# Side-chain chemistry at a nanobody interface with HPr

The helical face of the phosphocarrier protein HPr from an Acholeplasmataceae bacterium poses a mixed chemical problem. Exposed methionine, leucine and isoleucine side chains lie beside charged and hydrogen-bonding groups, so a binder must cover nonpolar surface without leaving polar atoms buried and unpaired. All structures and changes in binding described here were computed, not measured.

Target sequence: MRFVVINEKGIHARPAMEIVLYANKFEEEISIEADNRKVDVKSILGLMSLGMYKGQEFTVYVKGPNEEEVMKKIETLLVGNGLAKRI

Starting nanobody: QVQLQESGGGLVQAGGSLRLSCAVSGSGSRVKALDWYRQAPGKQRELVASLLSEGDTAYADSVKGRFTITRDNAKNTVYLQMNSLKPEDTAVYYCHAEATGLADPRKIYKYWGQGTQVTVSS

The two are predicted to dock like this:
């Protein structure tokens, strides 16, 4: 599922920590790929290393037993908090 | 290499308090995040609290308002203050660190402690 960052400050420390905490609730593997780098969303340094600012396109990957449900929950988190839009 | 050593676990009655300590030692990496995880019998390990080197903190909803993560840079030690403890907080608590490489700051290393048992009796 592809997204674009819409938050003016981008995915900085505060929103990154919230994403990591949420992702850690699920046993599914959750990854983000941007600019040919793929990182584990359950790692705060991994997520912050992408340097995602407004206008950055990225892809979310979820792999596991409930991957479709978890993907929609991740989408709801990103869109509902005004961090990204689906594209 | 980074080494993490937890201490401060034990048996406590519900409503009580404990402070866990995690001594951080080693070299060759820059520790940027320090976390506490816990694992109850038969359950998956869960992230409880996180502290960035810049000072930002975040907590799982289940412990928010009751647990506080802090760091003493002079002692190279991170703490988890646990108040208003409940039987459901019973678990092995693990210190966890994420660090960057000195030569390549894009390289991320993860380290775990051995764990310390916390048991909360009713």
């Amino acid at each position: 599922m592809r997204f674009v960052v819409i938050n003016e400050k981008g995915i900085h420390a505060r929103p990154a920590m919230e994403i990591v905490l949420y992702a850690n609730k699920f046993e599914e593997e959750i990854s983000i790929e941007a600019d040919n780098r793929k990182v584990d969303v359950k790692s705060i340094l991994g997520l912050m290393s992408l340097g995602m600012y407004k206008g950055q396109e990225f892809t979310v990957y979820v792999k596991g037993p409930n991957e479709e449900e978890v993907m929609k929950k991740i989408e709801t988190l990103l869109v509902g908090n005004g961090l990204a839009k689906r594209i | 290499q980074v080494q993490l050593q937890e201490s401060g676990g034990g048996l406590v009655q519900a409503g009580g308090s404990l402070r866990l300590s995690c001594a951080v030692s080693g070299s060759g990496s820059r520790v940027k995040a320090l976390d506490w995880y816990r694992q109850a019998p038969g359950k998956q390990r869960e992230l409880v609290a996180s502290l960035l080197s810049e000072g930002d903190t975040a907590y799982a909803d289940s412990v928010k308002g009751r647990f506080t993560i802090t760091r003493d840079n002079a002692k190279n030690t991170v703490y988890l203050q646990m108040n208003s403890l409940k039987p459901e907080d019973t678990a092995v608590y693990y210190c966890h660190a994420e660090a960057t490489g000195l030569a390549d700051p894009r390289k991320i290393y993860k380290y775990w402690g051995q764990g310390t048992q916390v048991t909360v009796s009713s």

Residues are numbered sequentially along each chain, not by an antibody convention. Every substitution was made in the binder, and each variant was built from and compared with the working design, the best obtained up to that point. Substitutions were carried forward only where stated.

## CDR3 and the surface around target S43

With E98->M + K110->Y, both in CDR3, predicted binding fell sharply. Binder E98 had hydrogen-bonded to target S43 and the backbone of L45 while packing against both, and binder K110 had formed a salt bridge with target D40. Neither replacement carried a charge to sustain those pairings, and no reliable complex emerged.

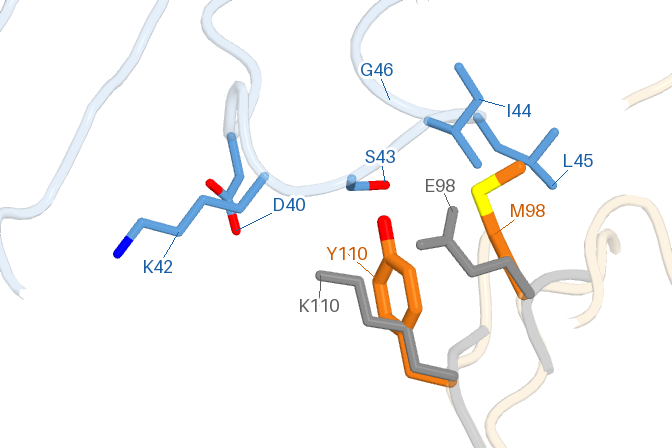
E98->M + K110->Y is overlaid on the earlier pose near target D40, S43 and L45, with old side chains gray, new ones orange and target residues blue. The close-ups each come from a single predicted structure, whose polar contacts are dashed; the text goes by what most predictions agree on, which may be fewer bonds.

In the presence of A58->V + E98->P, modelled binding appeared greatly diminished. Binder A58 in CDR2 had rested against target M17, where valine added branched bulk. Proline offered no side-chain hydrogen bonds and constrained the CDR3 backbone. Either could explain why the binder could not be placed with confidence.

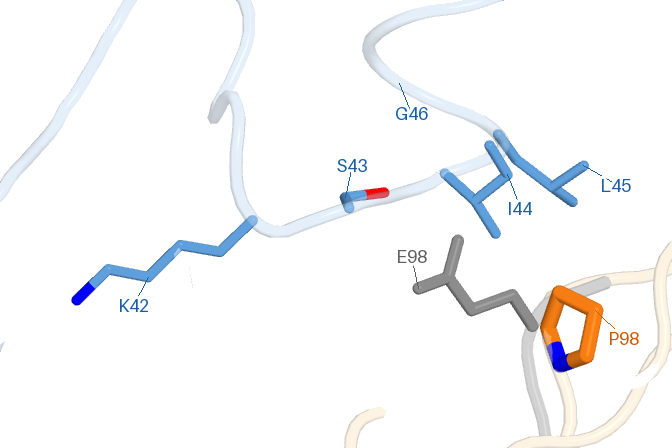
E98->P is overlaid on the earlier pose beside target S43, I44 and L45.

Under Y59->F + E98->L, predicted affinity dropped steeply, leaving no dependable pose. Binder Y59 in CDR2 had only grazed target L21 and lost just a hydroxyl. The likelier cause was leucine, which resembles glutamate in size but cannot accept hydrogen bonds.

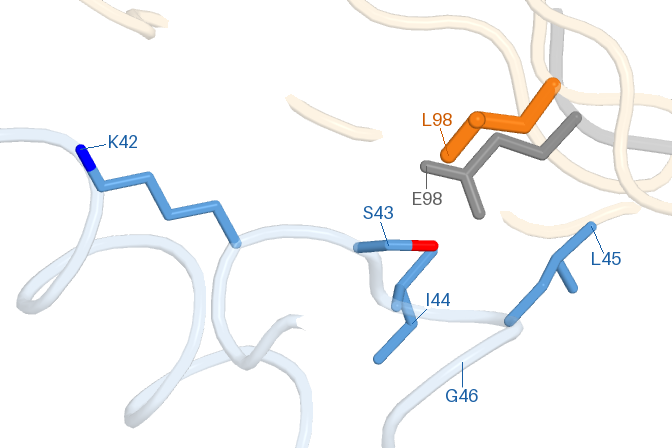
E98->L is shown beside target S43, I44 and L45.

T57->L + E98->Y appeared severely detrimental to predicted binding. Binder T57 in CDR2 had hydrogen-bonded to target R14 through its backbone, which leucine could in principle still do. Tyrosine, though polar at its tip, was probably too large to stand in for glutamate, but the uncertain pose left this unconfirmed.

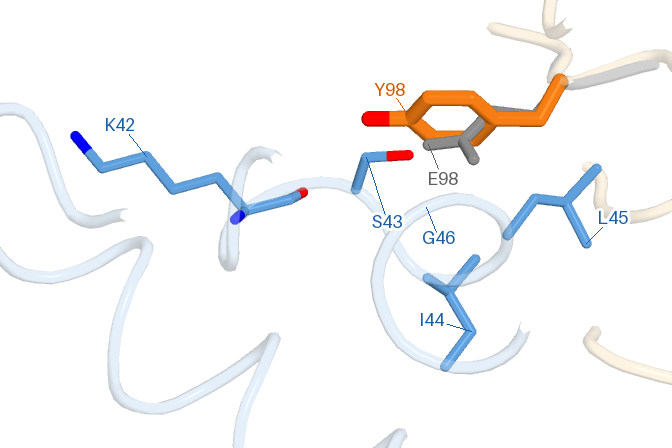
E98->Y is overlaid on the earlier pose near target S43 and L45.

## The nonpolar patch and its margins

For L52->Y + A99->L, computed affinity was compromised. Binder L52 in CDR2 had packed against target A13, M17 and I44; tyrosine kept these and reached M48. CDR3 position 99 merely brushed target L45 before and after. Binder D56 also gained target A13, and binder T100 gained target L45, so the contacts did not explain the decline.

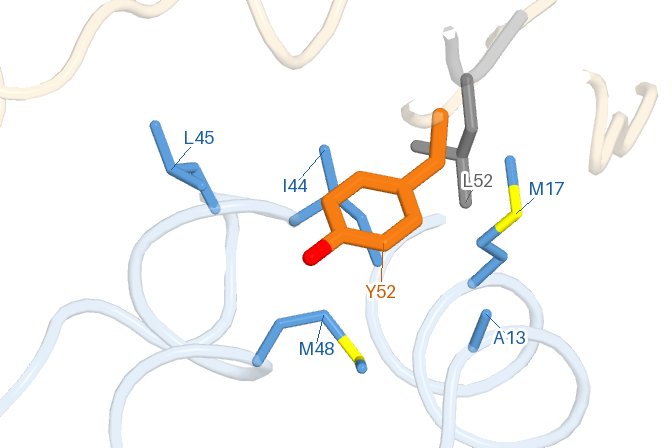
L52->Y is shown among target A13, M17, I44 and M48.

Here L52->N + Y59->F lowered predicted binding drastically, and no credible complex formed. The short, polar asparagine was probably a poor cover for the hydrocarbon surface that binder L52 had occupied, although the change at position 59 may have contributed.

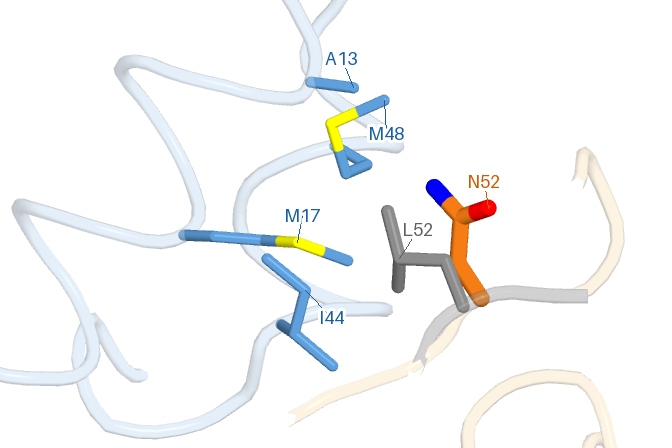
L52->N is shown facing target A13, M17, I44 and M48.

In the presence of D56->I + I108->L, predicted binding appeared diminished. Binder position 56 in CDR2 still packed against target M17, and position 108 in CDR3 against target L45. The unchanged partners offered no explanation, but added hydrophobicity brought no evident benefit in this pair.

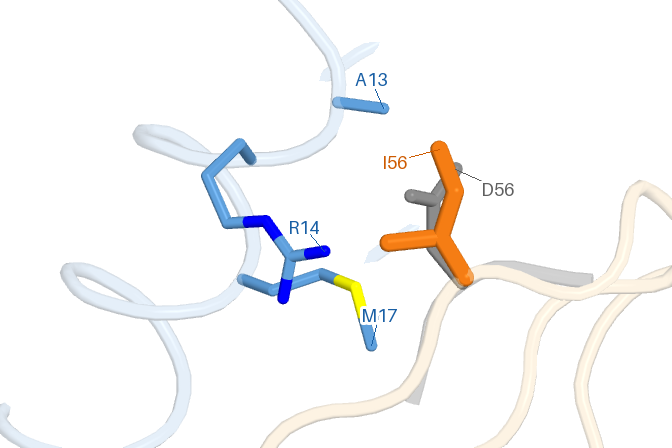
D56->I is shown near target A13, R14 and M17.

Under S50->W + K110->N, modelled affinity moved far downward, with no trustworthy pose. Binder S50 in CDR2 had scarcely reached target M17, yet tryptophan may have overfilled the gap. Asparagine also removed the charge that had paired with target D40.

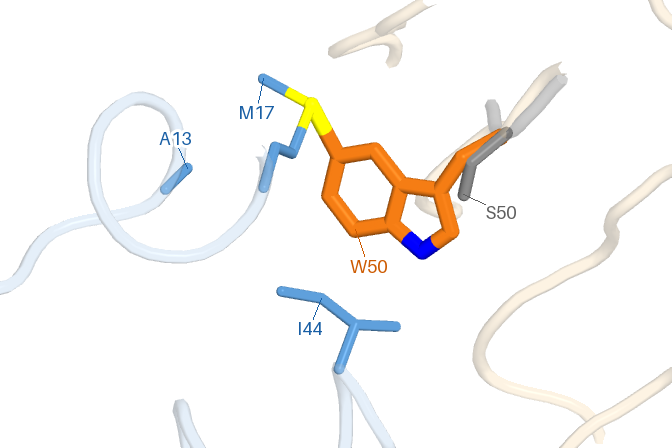
S50->W is shown near target A13, M17 and I44.

E98->T + I108->K appeared highly detrimental to computed binding, and the binder's placement became uncertain. Threonine can form hydrogen bonds but lacks glutamate's reach and charge. Lysine, meanwhile, introduced a charge where binder I108 had lain against nonpolar target L45.

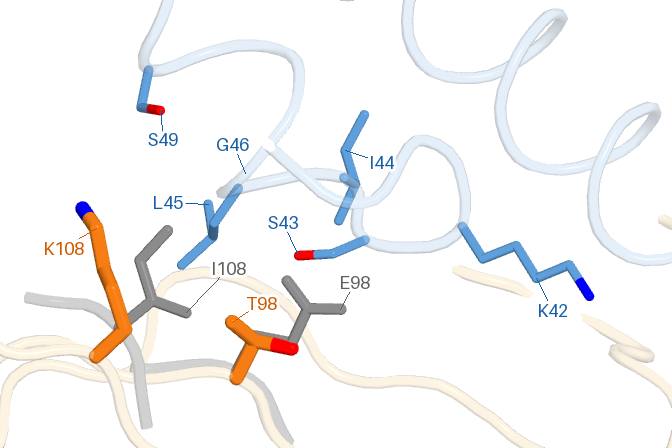
E98->T + I108->K is overlaid on the earlier pose near target S43, L45 and S49.

## The loops over target M17 and L45

For K32->V + S50->I, predicted affinity improved. Valine in CDR1 kept the lysine's contact with target L45 without its charge. Isoleucine turned a glancing approach into packing against target M17 and L21, and binder T100 settled against target L45. Better nonpolar coverage was a plausible cause, and both substitutions entered the working design.

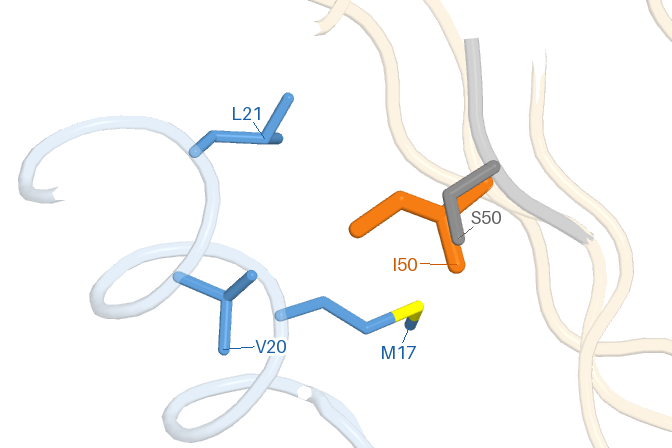
S50->I is shown beside target M17, V20 and L21.

Here D56->P + A58->F reduced predicted binding severely. Both binder residues had packed against target M17. Proline may have distorted CDR2, and phenylalanine may have crowded a space that suited alanine; without a reliable pose, these could not be distinguished.

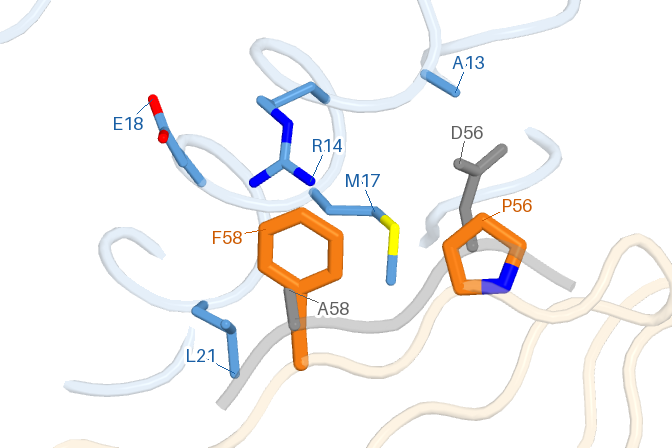
D56->P + A58->F is shown near target R14, M17 and L21.

In the presence of E98->L + T100->M, modelled binding appeared much diminished, and no convincing complex was found. Methionine might have extended the packing of binder T100 in CDR3 against target L45, but any such benefit evidently did not offset the loss of the glutamate's hydrogen bonds.

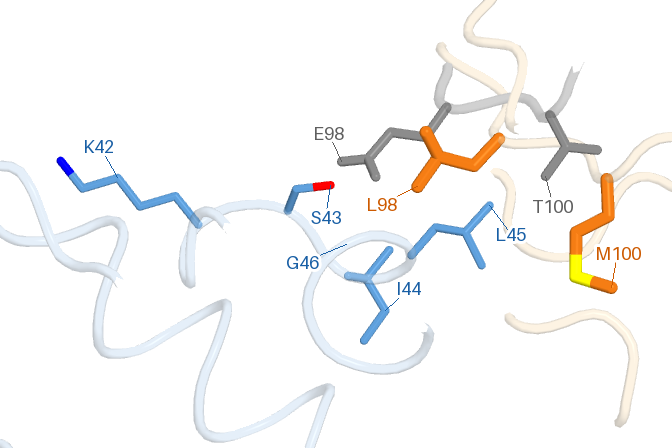
E98->L + T100->M is shown around target S43, I44 and L45.

Under A33->N + L52->Y, predicted affinity moved upward, and the pair joined the working design. Asparagine in CDR1 packed against target I44, which alanine had only skimmed. Binder L52 had by then been contacting target M17 and M48; tyrosine covered A13, I44 and M48, while binder I50 gained target V20. The same tyrosine had accompanied a decline earlier, suggesting that its value depended on its neighbours or on the partner substitution.

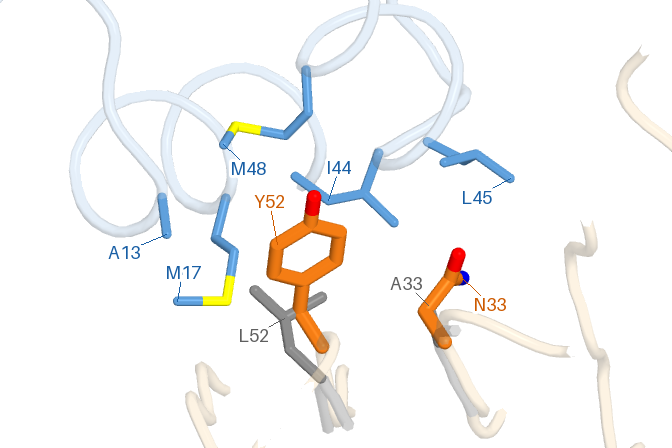
A33->N + L52->Y is shown near target A13, I44 and M48.

## The two target helices and their ends

T57->D + E98->A appeared strongly detrimental to predicted binding and gave no dependable pose. In the working design, binder E98 hydrogen-bonded to target S43 and the backbones of both I44 and L45. This suggested that it capped the start of a helix, where exposed amide groups favor a negative charge. Alanine could not do so, and placing aspartate near target R14 did not compensate.

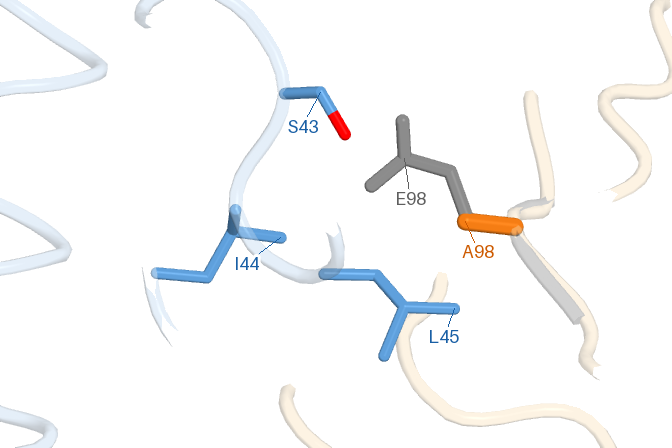
E98->A is overlaid on the earlier pose beside target S43, I44 and L45.

For I50->V + E98->K, computed affinity was badly compromised, and the pose was unresolved. Valine shortened a side chain that had spanned target M17, V20 and L21. Lysine, probably the larger disturbance, presented a positive hydrogen-bond donor to target amides that needed an acceptor.

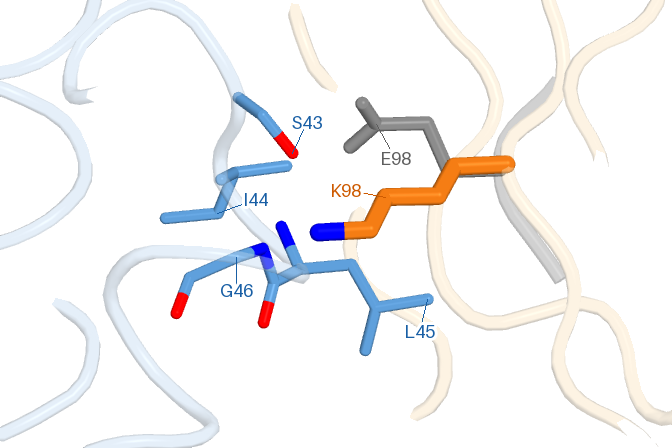
E98->K is overlaid on the earlier pose near target S43, I44 and L45.

Here A58->D + T100->S lowered predicted binding sharply, with no secure placement of the binder. Aspartate put a charge against target M17, possibly also repelling nearby target E18. Serine removed a methyl group from the residue touching target L45. Both plausibly weakened nonpolar packing.

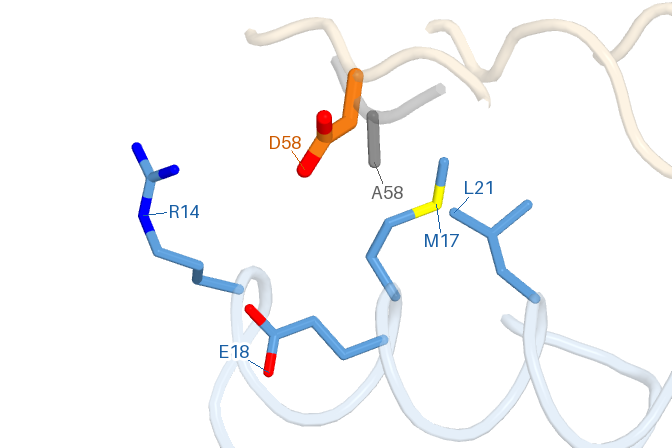
A58->D is shown near target R14, M17, E18 and L21.

In the presence of V32->M + Y52->R, predicted binding appeared enhanced, and both substitutions were retained. Methionine preserved the contact with target L45. Arginine packed against target A13, M17 and I44, exchanging M48 for M17, while binder I50 lost target V20. Arginine's long aliphatic stem may have covered the patch with its charge left in solvent, but the contacts did not clearly account for the gain.

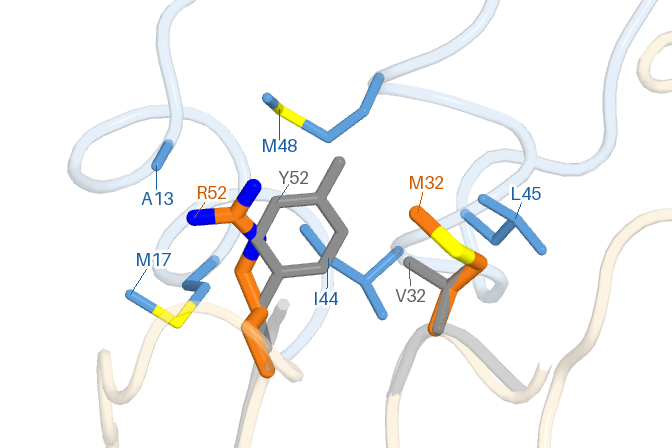
V32->M + Y52->R is shown among target A13, M17, I44 and L45.

## The assembled interface

The best design overall carried K32->M + A33->N + S50->I + L52->R. Its predicted binding was far better than that of the starting nanobody, and its interface was modelled with confidence.

Final nanobody: QVQLQESGGGLVQAGGSLRLSCAVSGSGSRVMNLDWYRQAPGKQRELVAILRSEGDTAYADSVKGRFTITRDNAKNTVYLQMNSLKPEDTAVYYCHAEATGLADPRKIYKYWGQGTQVTVSS

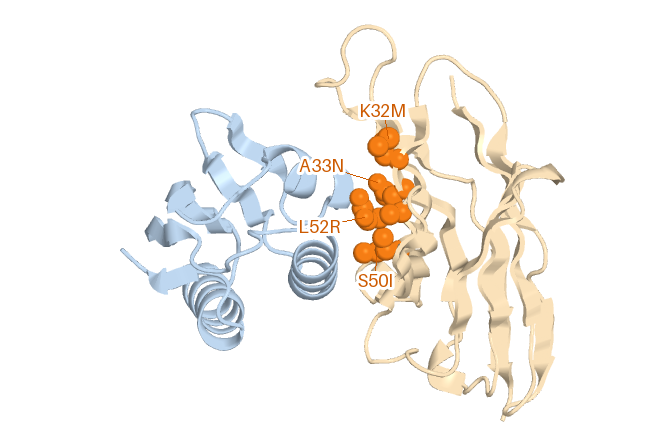
The whole final complex is shown with the target pale blue, the binder pale orange and side chains that differ from the start as orange spheres.

Because substitutions always came in pairs, individual preferences remained inferences. Most consistently, the predictions favored glutamate at binder position 98, facing target S43 and the I44 and L45 backbone. Every variant that replaced it suffered a large predicted loss, whatever the accompanying change. They also favored keeping binder K110 opposite target D40 and the backbone bond from binder T57 to target R14.

Around these polar contacts, the predictions favored closely fitted packing. Target L45 was covered by an uncharged residue at binder position 32 together with binder T100 and I108, and target I44 by binder N33. Target M17 and L21 suited isoleucine at binder position 50, while position 52 accepted leucine, tyrosine or arginine, all with substantial hydrocarbon surface. The unchanged framework contributed too: binder L47 packed against target V20, L21 and N24, and binder Q44 hydrogen-bonded to the backbone of target K25 and E27.

The predictions argued against anything larger than alanine at binder position 58, tryptophan at 50, a short polar residue at 52, replacement of D56 by isoleucine or proline and, above all, trading the hydrogen bonds of E98 for more hydrophobic surface.